# Binder changes at a mixed polar and nonpolar site on a Cronobacter DUF4440 protein

The site on this DUF4440 domain-containing protein from Cronobacter places charged and hydroxyl-bearing side chains directly beside small nonpolar patches. A binder has to cover the nonpolar surface while compensating the polar groups for any water it displaces. All structures and binding effects described here are computed, and none has been measured.

Target sequence: MLLERLITLEQSLHGDQRRDRAWLEYLLHPQFCEVTRSGVLVSRDETIDALTQETGTACIVSDSFTLLSVNAGSAILRYRTCTPEGQRPAWRASHWVRVDETRWQLIFHQGTPAV

Starting design, a 64-residue helical minibinder: SFREIYARYGLREGREIAREAVRSPAGRRAARSFLRAAGIRDYARVLDNIEALVDLISYLFQPI

In silico complex, binder last:
Amino acid sequence: MLLERLITLEQSLHGDQRRDRAWLEYLLHPQFCEVTRSGVLVSRDETIDALTQETGTACIVSDSFTLLSVNAGSAILRYRTCTPEGQRPAWRASHWVRVDETRWQLIFHQGTPAV
Amino acid sequence: SFREIYARYGLREGREIAREAVRSPAGRRAARSFLRAAGIRDYARVLDNIEALVDLISYLFQPI
């Protein structure tokens, strides 16, 4: 149940919904940041600006989801991504926190190119 | 460096600068070294295709 919910939220960032500013402002924790696959720390505002300015159709294939629960309000979702053609594989870790009874927000994301 | 380019200029402008950089043999060697250091193993397939090379480099800086 929690796993399926967090997968749904994570995958909203893998398609065209990732360009919706209102959605991003709802989903991303105020303290959100990420480390890109190149090792660059990126702020919440930088992430929102970059995603909303993308052109073309967004499509990230994601699978191999594993939930690492820290406690009732904090979870790490680990998973793998690639292109629809199976290129550019990467492992991802996302830190989700519960901010009210039913609302979860993404507080940290990091991807690492897979071997 | 590609990290400095993307950090200073952002994704859109950084992509254009990277495209110009990899047109030269020196820039392609820098791209090879960067991709190898970033853990990309199969970069040889894209070294002769400027757009694919720039796409791969930019992918490494794209948020999420």
């Amino acid at each position: 149940m929690l796993l399926e919910r967090l997968i749904t939220l994570e995958q909203s960032l893998h398609g065209d919904q990732r360009r919706d500013r209102a959605w991003l402002e709802y989903l991303l924790h105020p303290q959100f940041c990420e480390v890109t696959r190149s090792g660059v720390l990126v702020s919440r505002d930088e992430t929102i600006d970059a995603l909303t300015q993308e052109t073309g159709t967004a499509c990230i294939v994601s699978d191999s989801f594993t939930l690492l629960s820290v406690n009732a309000g904090s979870a790490i979702l680990r998973y793998r991504t690639c292109t629809p053609e199976g290129q550019r594989p990467a492992w991802r870790a996302s830190h989700w926190v519960r901010v009210d009874e039913t609302r979860w927000q993404l507080i940290f994301h990091q991807g690492t190119p897979a071997v | 460096s590609f990290r400095e380019i993307y950090a200073r200029y952002g994704l859109r402008e950084g992509r254009e600068i990277a495209r110009e950089a990899v047109r030269s043999p020196a820039g392609r060697r820098a791209a090879r070294s960067f991709l190898r250091a970033a853990g990309i193993r199969d970069y040889a397939r894209v070294l002769d295709n400027i757009e694919a090379l720039v796409d791969l480099i930019s992918y490494l800086f794209q948020p999420i």

Each mutant is made from, and compared with, the current lead, meaning the best design so far.

## A38L + Q62E

In the starting binder, Ala38 grazes target Pro113, while Gln62 hydrogen-bonds to target Glu54 and, through its backbone, to Arg37. With A38L + Q62E, we see tighter predicted binding, and this mutant becomes the current lead.

Leu38 rests against target Ser38, and Glu62 keeps the backbone bond but gives up Glu54. Binder Pro63 gains contact with target Leu51, while binder Leu60 loses its packing against Ser38. Leucine may fill space that alanine leaves open, although neither change can be credited alone.

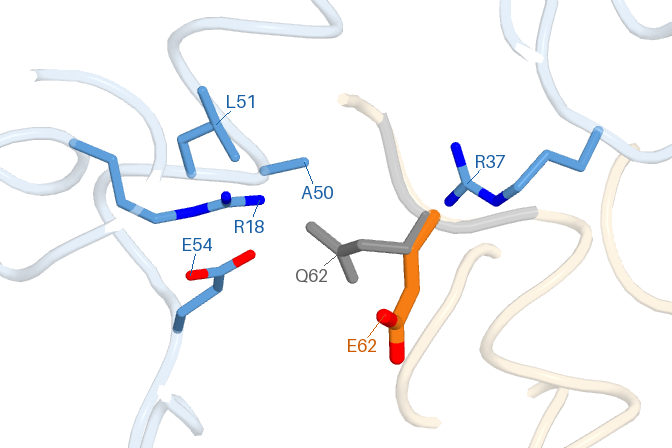
Q62E near target Arg18, Arg37 and Glu54, with the old side chain in gray, the new one in orange and target residues in blue. Throughout, dashed lines are the polar contacts of just the one model drawn; the discussion ignores those that don't recur across predictions.

## R3T + P63L

Binder Arg3 hydrogen-bonds to the backbone of target Ser38. Binder Pro63, in the C-terminal tail, lies against target Thr47, Ala50 and Leu51, and its backbone bonds to Arg18. According to the model, R3T + P63L likely diminishes binding greatly, and the pair is dropped.

Thr3 only brushes target Val40, and Leu63 contacts a different patch, target Glu34, Val42 and Thr47. The lost arginine bond, the loss of proline's rigid ring, or both could be responsible.

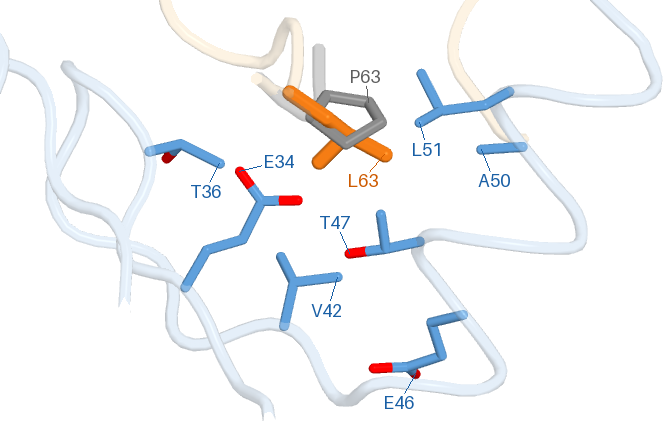
P63L with target Glu34, Val42, Thr47, Ala50 and Leu51.

## Y59E + P63R

Tyr59, in the binder's last helix, packs against target Arg37 and Arg88 and hydrogen-bonds to both. Binder Pro63 covers the target helix around Ala50. Y59E + P63R is expected to weaken binding severely, so the lead stands.

The mutant cannot be placed reliably on the target, leaving its contacts unknown. Exchanging two packed rings for flexible, charged chains plausibly spoils the fit.

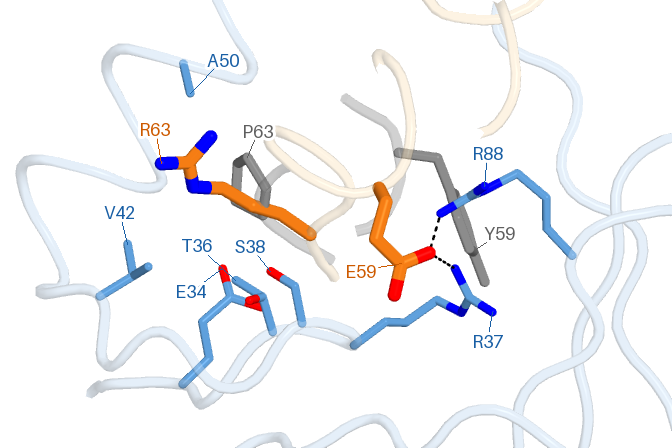
Y59E + P63R with target Glu34, Arg37, Ala50 and Arg88.

## I64N

The binder's terminal Ile64 nestles against target Leu13 and His109, with backbone hydrogen bonds to Glu34, Arg37 and Arg92. I64N appears highly detrimental to predicted binding and is not kept.

No dependable binding arrangement emerges. Asparagine is roughly similar in size but polar, which suggests that nonpolar packing here anchors the tail and positions its backbone.

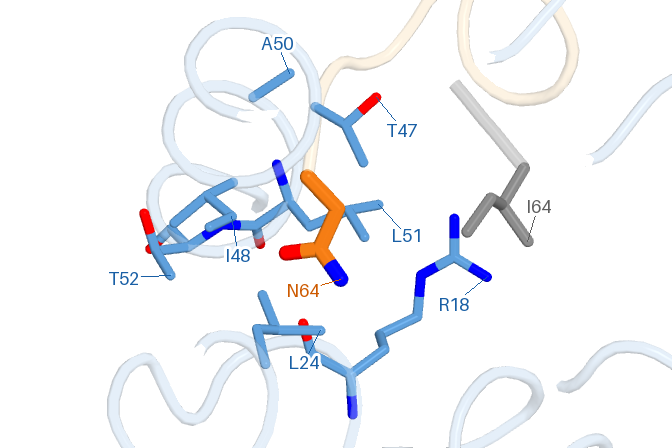
I64N laid onto the earlier design's pose, with target Arg18, Thr47 and Leu51.

## F34S

Phe34, in the binder's third helix, makes only glancing contact with target Ser38. When F34S enters the current lead, modelled binding declines sharply, and the change is discarded.

Ser34 has no lasting target contact, and binder Tyr59 loses a hydrogen bond to target Arg37. These small differences hardly explain so large a drop. The phenyl ring may instead support the binder's own fold.

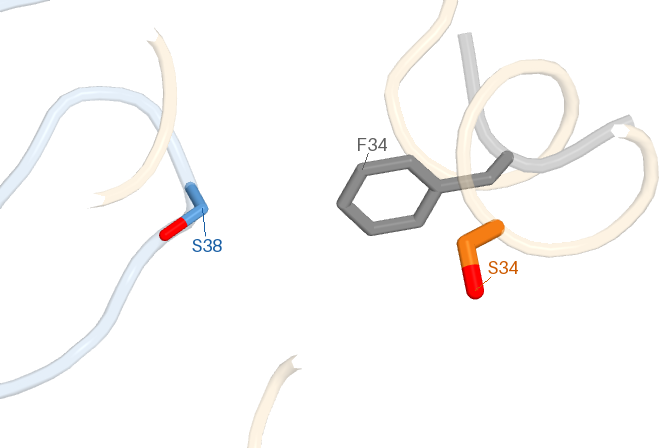
F34S beside target Ser38.

## I40W + R45L

Binder Ile40 sits in a loop against target Pro113, and Arg45, in the binder's fourth helix, just reaches target Gln87. Introducing I40W + R45L gives much looser predicted binding, so neither change is retained.

The model finds no trustworthy placement. Tryptophan may be too bulky beside Pro113, but an effect of losing the arginine cannot be excluded.

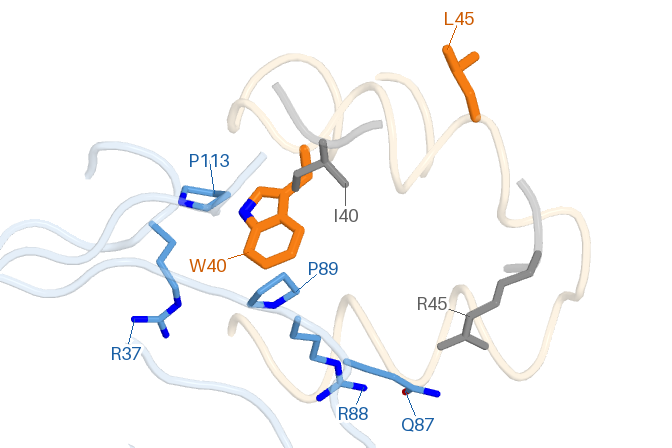
I40W + R45L overlaid on the earlier design's pose, with target Gln87, Arg88 and Pro113.

## L38N

Leu38, in the binder's third helix, leans on target Ser38. The model indicates that L38N likely diminishes binding, and leucine stays.

Asn38 merely skims target Arg37, Ser38 and Pro113. Binder Leu60 gains packing against Arg37, while binder Tyr59 loses a hydrogen bond to it. A substantial nonpolar side chain seems to suit position 38 better than an amide, which is costly to remove from water.

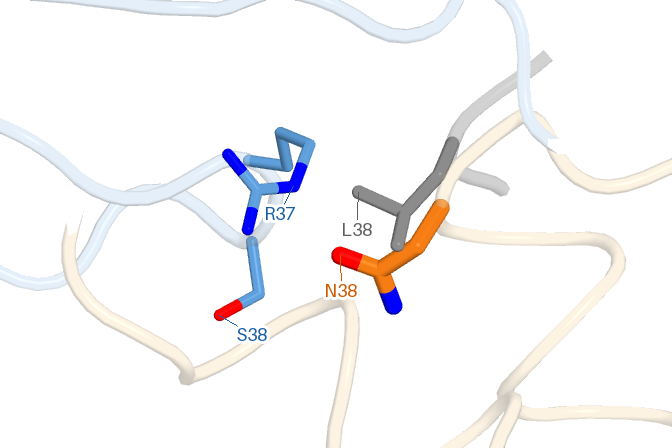
L38N with target Arg37 and Ser38.

## L60S

Binder Leu60 uses its backbone to hydrogen-bond with target Thr36, Arg37 and Ser38. L60S is expected to weaken binding and is set aside.

Ser60 preserves those bonds, and binder Asp42 even gains one to the backbone of target Arg88, so the contacts do not explain the loss. Leucine favors helices more than serine does and may hold this backbone in shape.

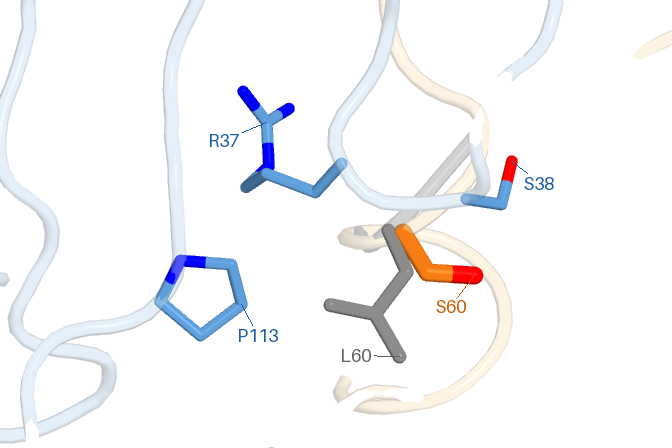
L60S with target Arg37, Ser38 and Pro113.

## R41Y + Y59K

Binder Arg41, a loop residue that meets target Val115 in the starting design, has no stable contact in the current lead. Binder Tyr59 engages target Arg37 and Arg88. R41Y + Y59K appears very harmful to computed binding, and the lead is unchanged.

The mutant's position is uncertain. Lysine removes the ring and brings positive charge toward two arginines, a likely penalty, although R41Y may also contribute.

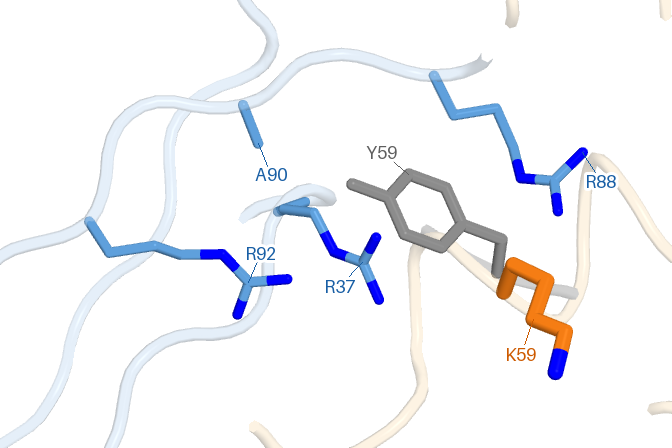
Y59K with target Arg37, Arg88, Ala90 and Arg92.

## Y59R + F61Y

In the binder's last helix, Tyr59 lies against target Arg37 and Arg88, and Phe61 covers target Ser38 and Val40. With Y59R + F61Y in the current lead, predicted binding falls steeply, and the pair is rejected.

No reliable complex is obtained. Charge repulsion at position 59 and a poorly accommodated hydroxyl at position 61 are both possible causes.

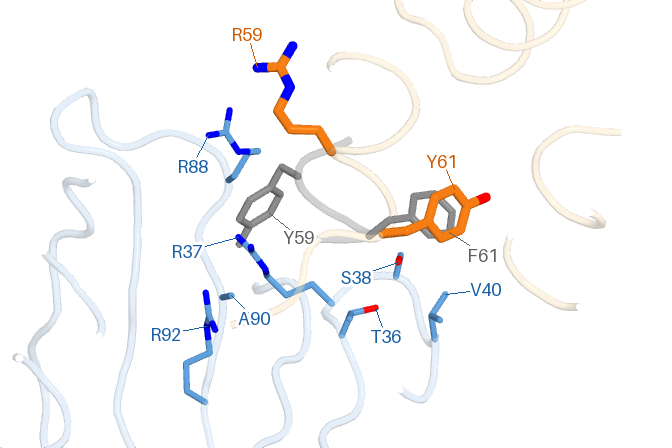
Y59R + F61Y with target Arg37, Ser38, Val40 and Arg88.

## L11Y + L60E

Leu11, in the binder's second helix, lightly contacts target Ala50, while the backbone of binder Leu60 bonds to target Thr36 through Ser38. If we introduce L11Y + L60E, modelled binding is far looser, so the lead remains.

Tyr11 packs against Ala50, but Glu60 loses the backbone bonds and the binder shifts. New contacts form with target Gln53 and Arg88, while binder Leu38 and Ile40 lose their packing on Ser38 and Pro113. A charge at position 60 may unsettle the backbone pairing, or the larger Tyr11 may push the binder aside.

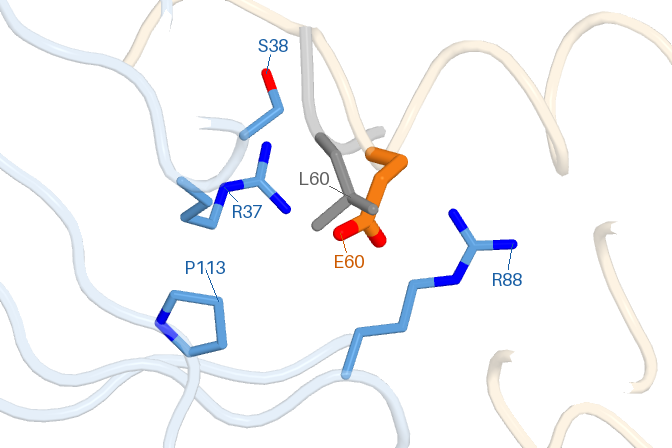
L60E with target Arg37, Ser38, Arg88 and Pro113.

## R41A

Binder Arg41 has no persistent partner on the target. By the model's account, R41A likely has little or no effect on binding, and it is not carried forward.

Ala41 is equally unengaged, which suggests that this loop side chain contributes little to the interface.

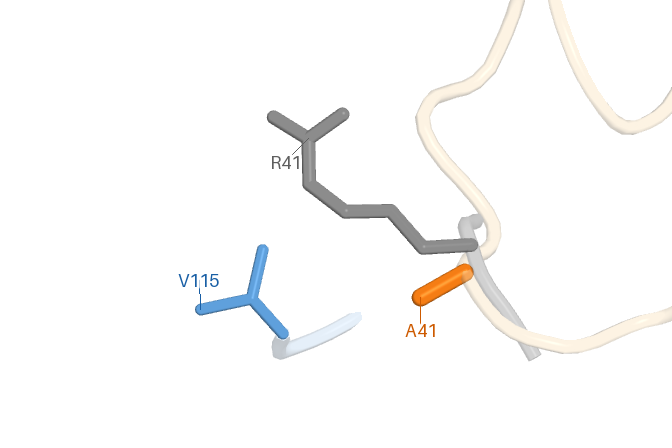
R41A near target Val115.

## Y59D + I64Q

Binder Tyr59 contacts target Arg37 and Arg88, and binder Ile64 rests on target Leu13 and His109. Y59D + I64Q is expected to weaken binding greatly and is dropped.

The bound geometry is unresolved. Glutamine probably shares the drawback of asparagine at position 64. Aspartate might attract the arginines, but any such attraction fails to rescue this pair.

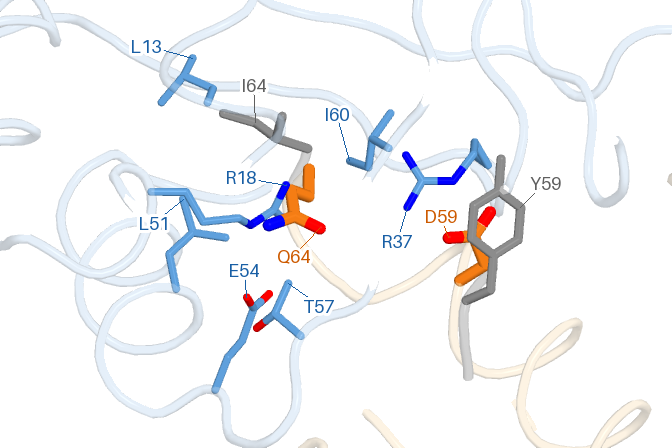
Y59D + I64Q laid onto the earlier design's pose, with target Leu13, Arg18 and Arg37.

## L11F + I64H

Binder Leu11 grazes target Ala50, and binder Ile64 occupies the patch at target Leu13 and His109. L11F + I64H appears strongly detrimental to predicted binding, and the lead is retained.

The model cannot settle on a placement. Histidine's polar ring may suit position 64 as poorly as the amides seem to, though the role of L11F is not separated.

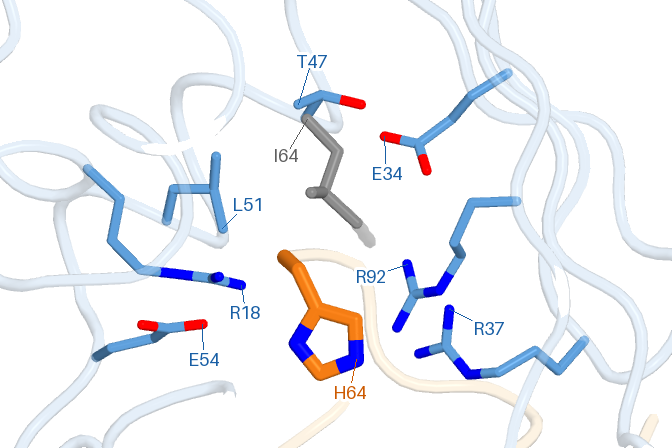
I64H superimposed on the earlier design's pose, with target Glu34, Arg37 and Arg92.

## Y59W

Besides packing against both target arginines, the side chain of binder Tyr59 hydrogen-bonds to Arg37 and to the backbone of Arg88. When Y59W is introduced, predicted binding improves, and this mutant becomes the current lead.

Trp59 gives up the side-chain hydrogen bonds but keeps its backbone bond to Arg37 and its packing against both arginines. It also reaches target Ala90 and Pro113, and binder Leu60 now rests on Arg37. The broader ring, well suited to lying against arginine, apparently gains more in packing than it loses with the hydroxyl.

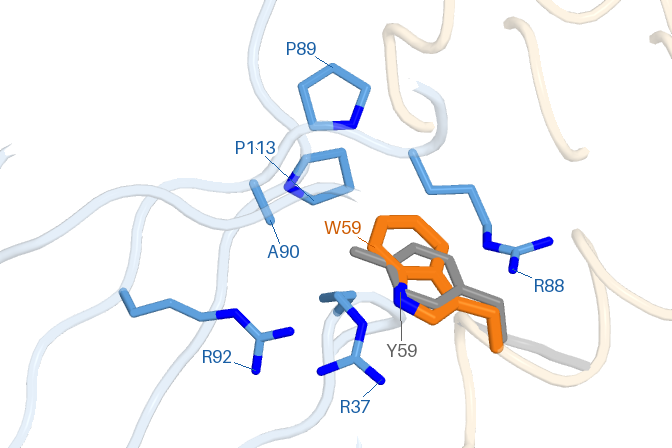
Y59W with target Arg37, Arg88, Ala90 and Pro113.

## S58V + F61H

In the binder's last helix, Ser58 makes no consistent target contact, and Phe61 lies over target Ser38 and Val40. The model suggests that S58V + F61H likely diminishes binding by a wide margin, so neither change is adopted.

Val58 remains unengaged. His61 packs against and hydrogen-bonds to Ser38 but leaves Val40, and binder Leu38 and Leu56 lose their packing on target Ser38 and Arg88, respectively. The new bond may not repay the lost nonpolar contact, and branched valine could also strain the helix.

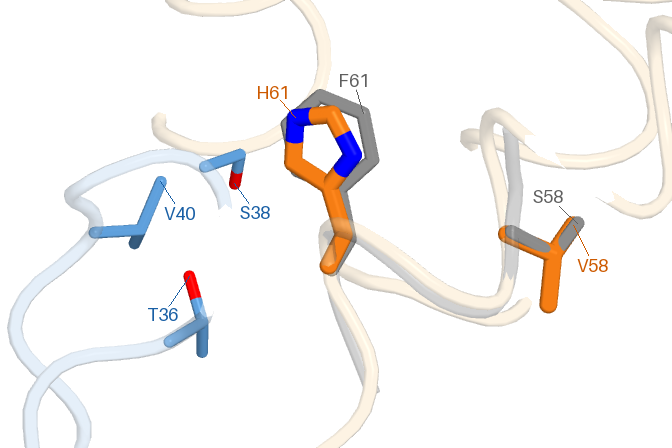
S58V + F61H with target Thr36, Ser38 and Val40.

## A38L + Q62E + Y59W

The best design overall carries these three changes and is predicted to bind far better than the starting design, with a confidently modelled interface.

Final sequence: SFREIYARYGLREGREIAREAVRSPAGRRAARSFLRALGIRDYARVLDNIEALVDLISWLFEPI

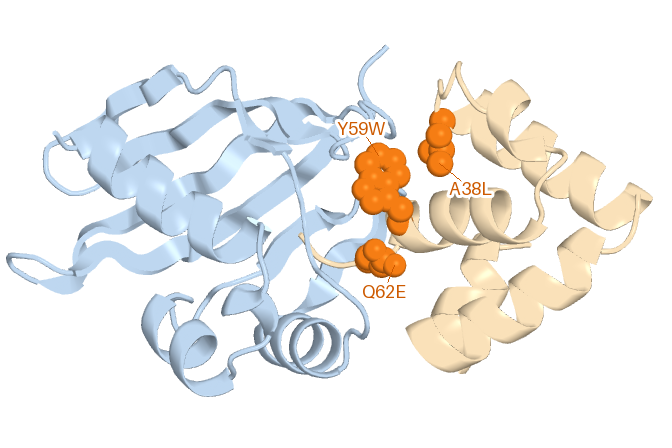
The whole final complex, with the target in pale blue, the binder in pale orange and side chains that differ from the start as orange spheres.

The predictions favor an interface carried by binder residues 59 to 64, whose backbone bonds to target Thr36, Arg37 and Ser38 and to Arg18, Glu34 and Arg92. The side chains mostly supply packing. Position 59 favors a large aromatic ring against target Arg37 and Arg88, with tryptophan ahead of tyrosine. Position 64 favors nonpolar isoleucine at target Leu13 and His109, and positions 38 and 60 favor leucine. Binder Phe34 is worth keeping despite its slight contact. Binder Ile40, Phe61 and Pro63 also look worth preserving, although that evidence comes only from paired changes, whereas position 41 tolerates alanine.

The predictions disfavor polar or charged replacements at the packing positions, even beside charged target residues. In these models, the site's polar groups are served largely by the binder's backbone, with aromatic and aliphatic side chains fitted around them.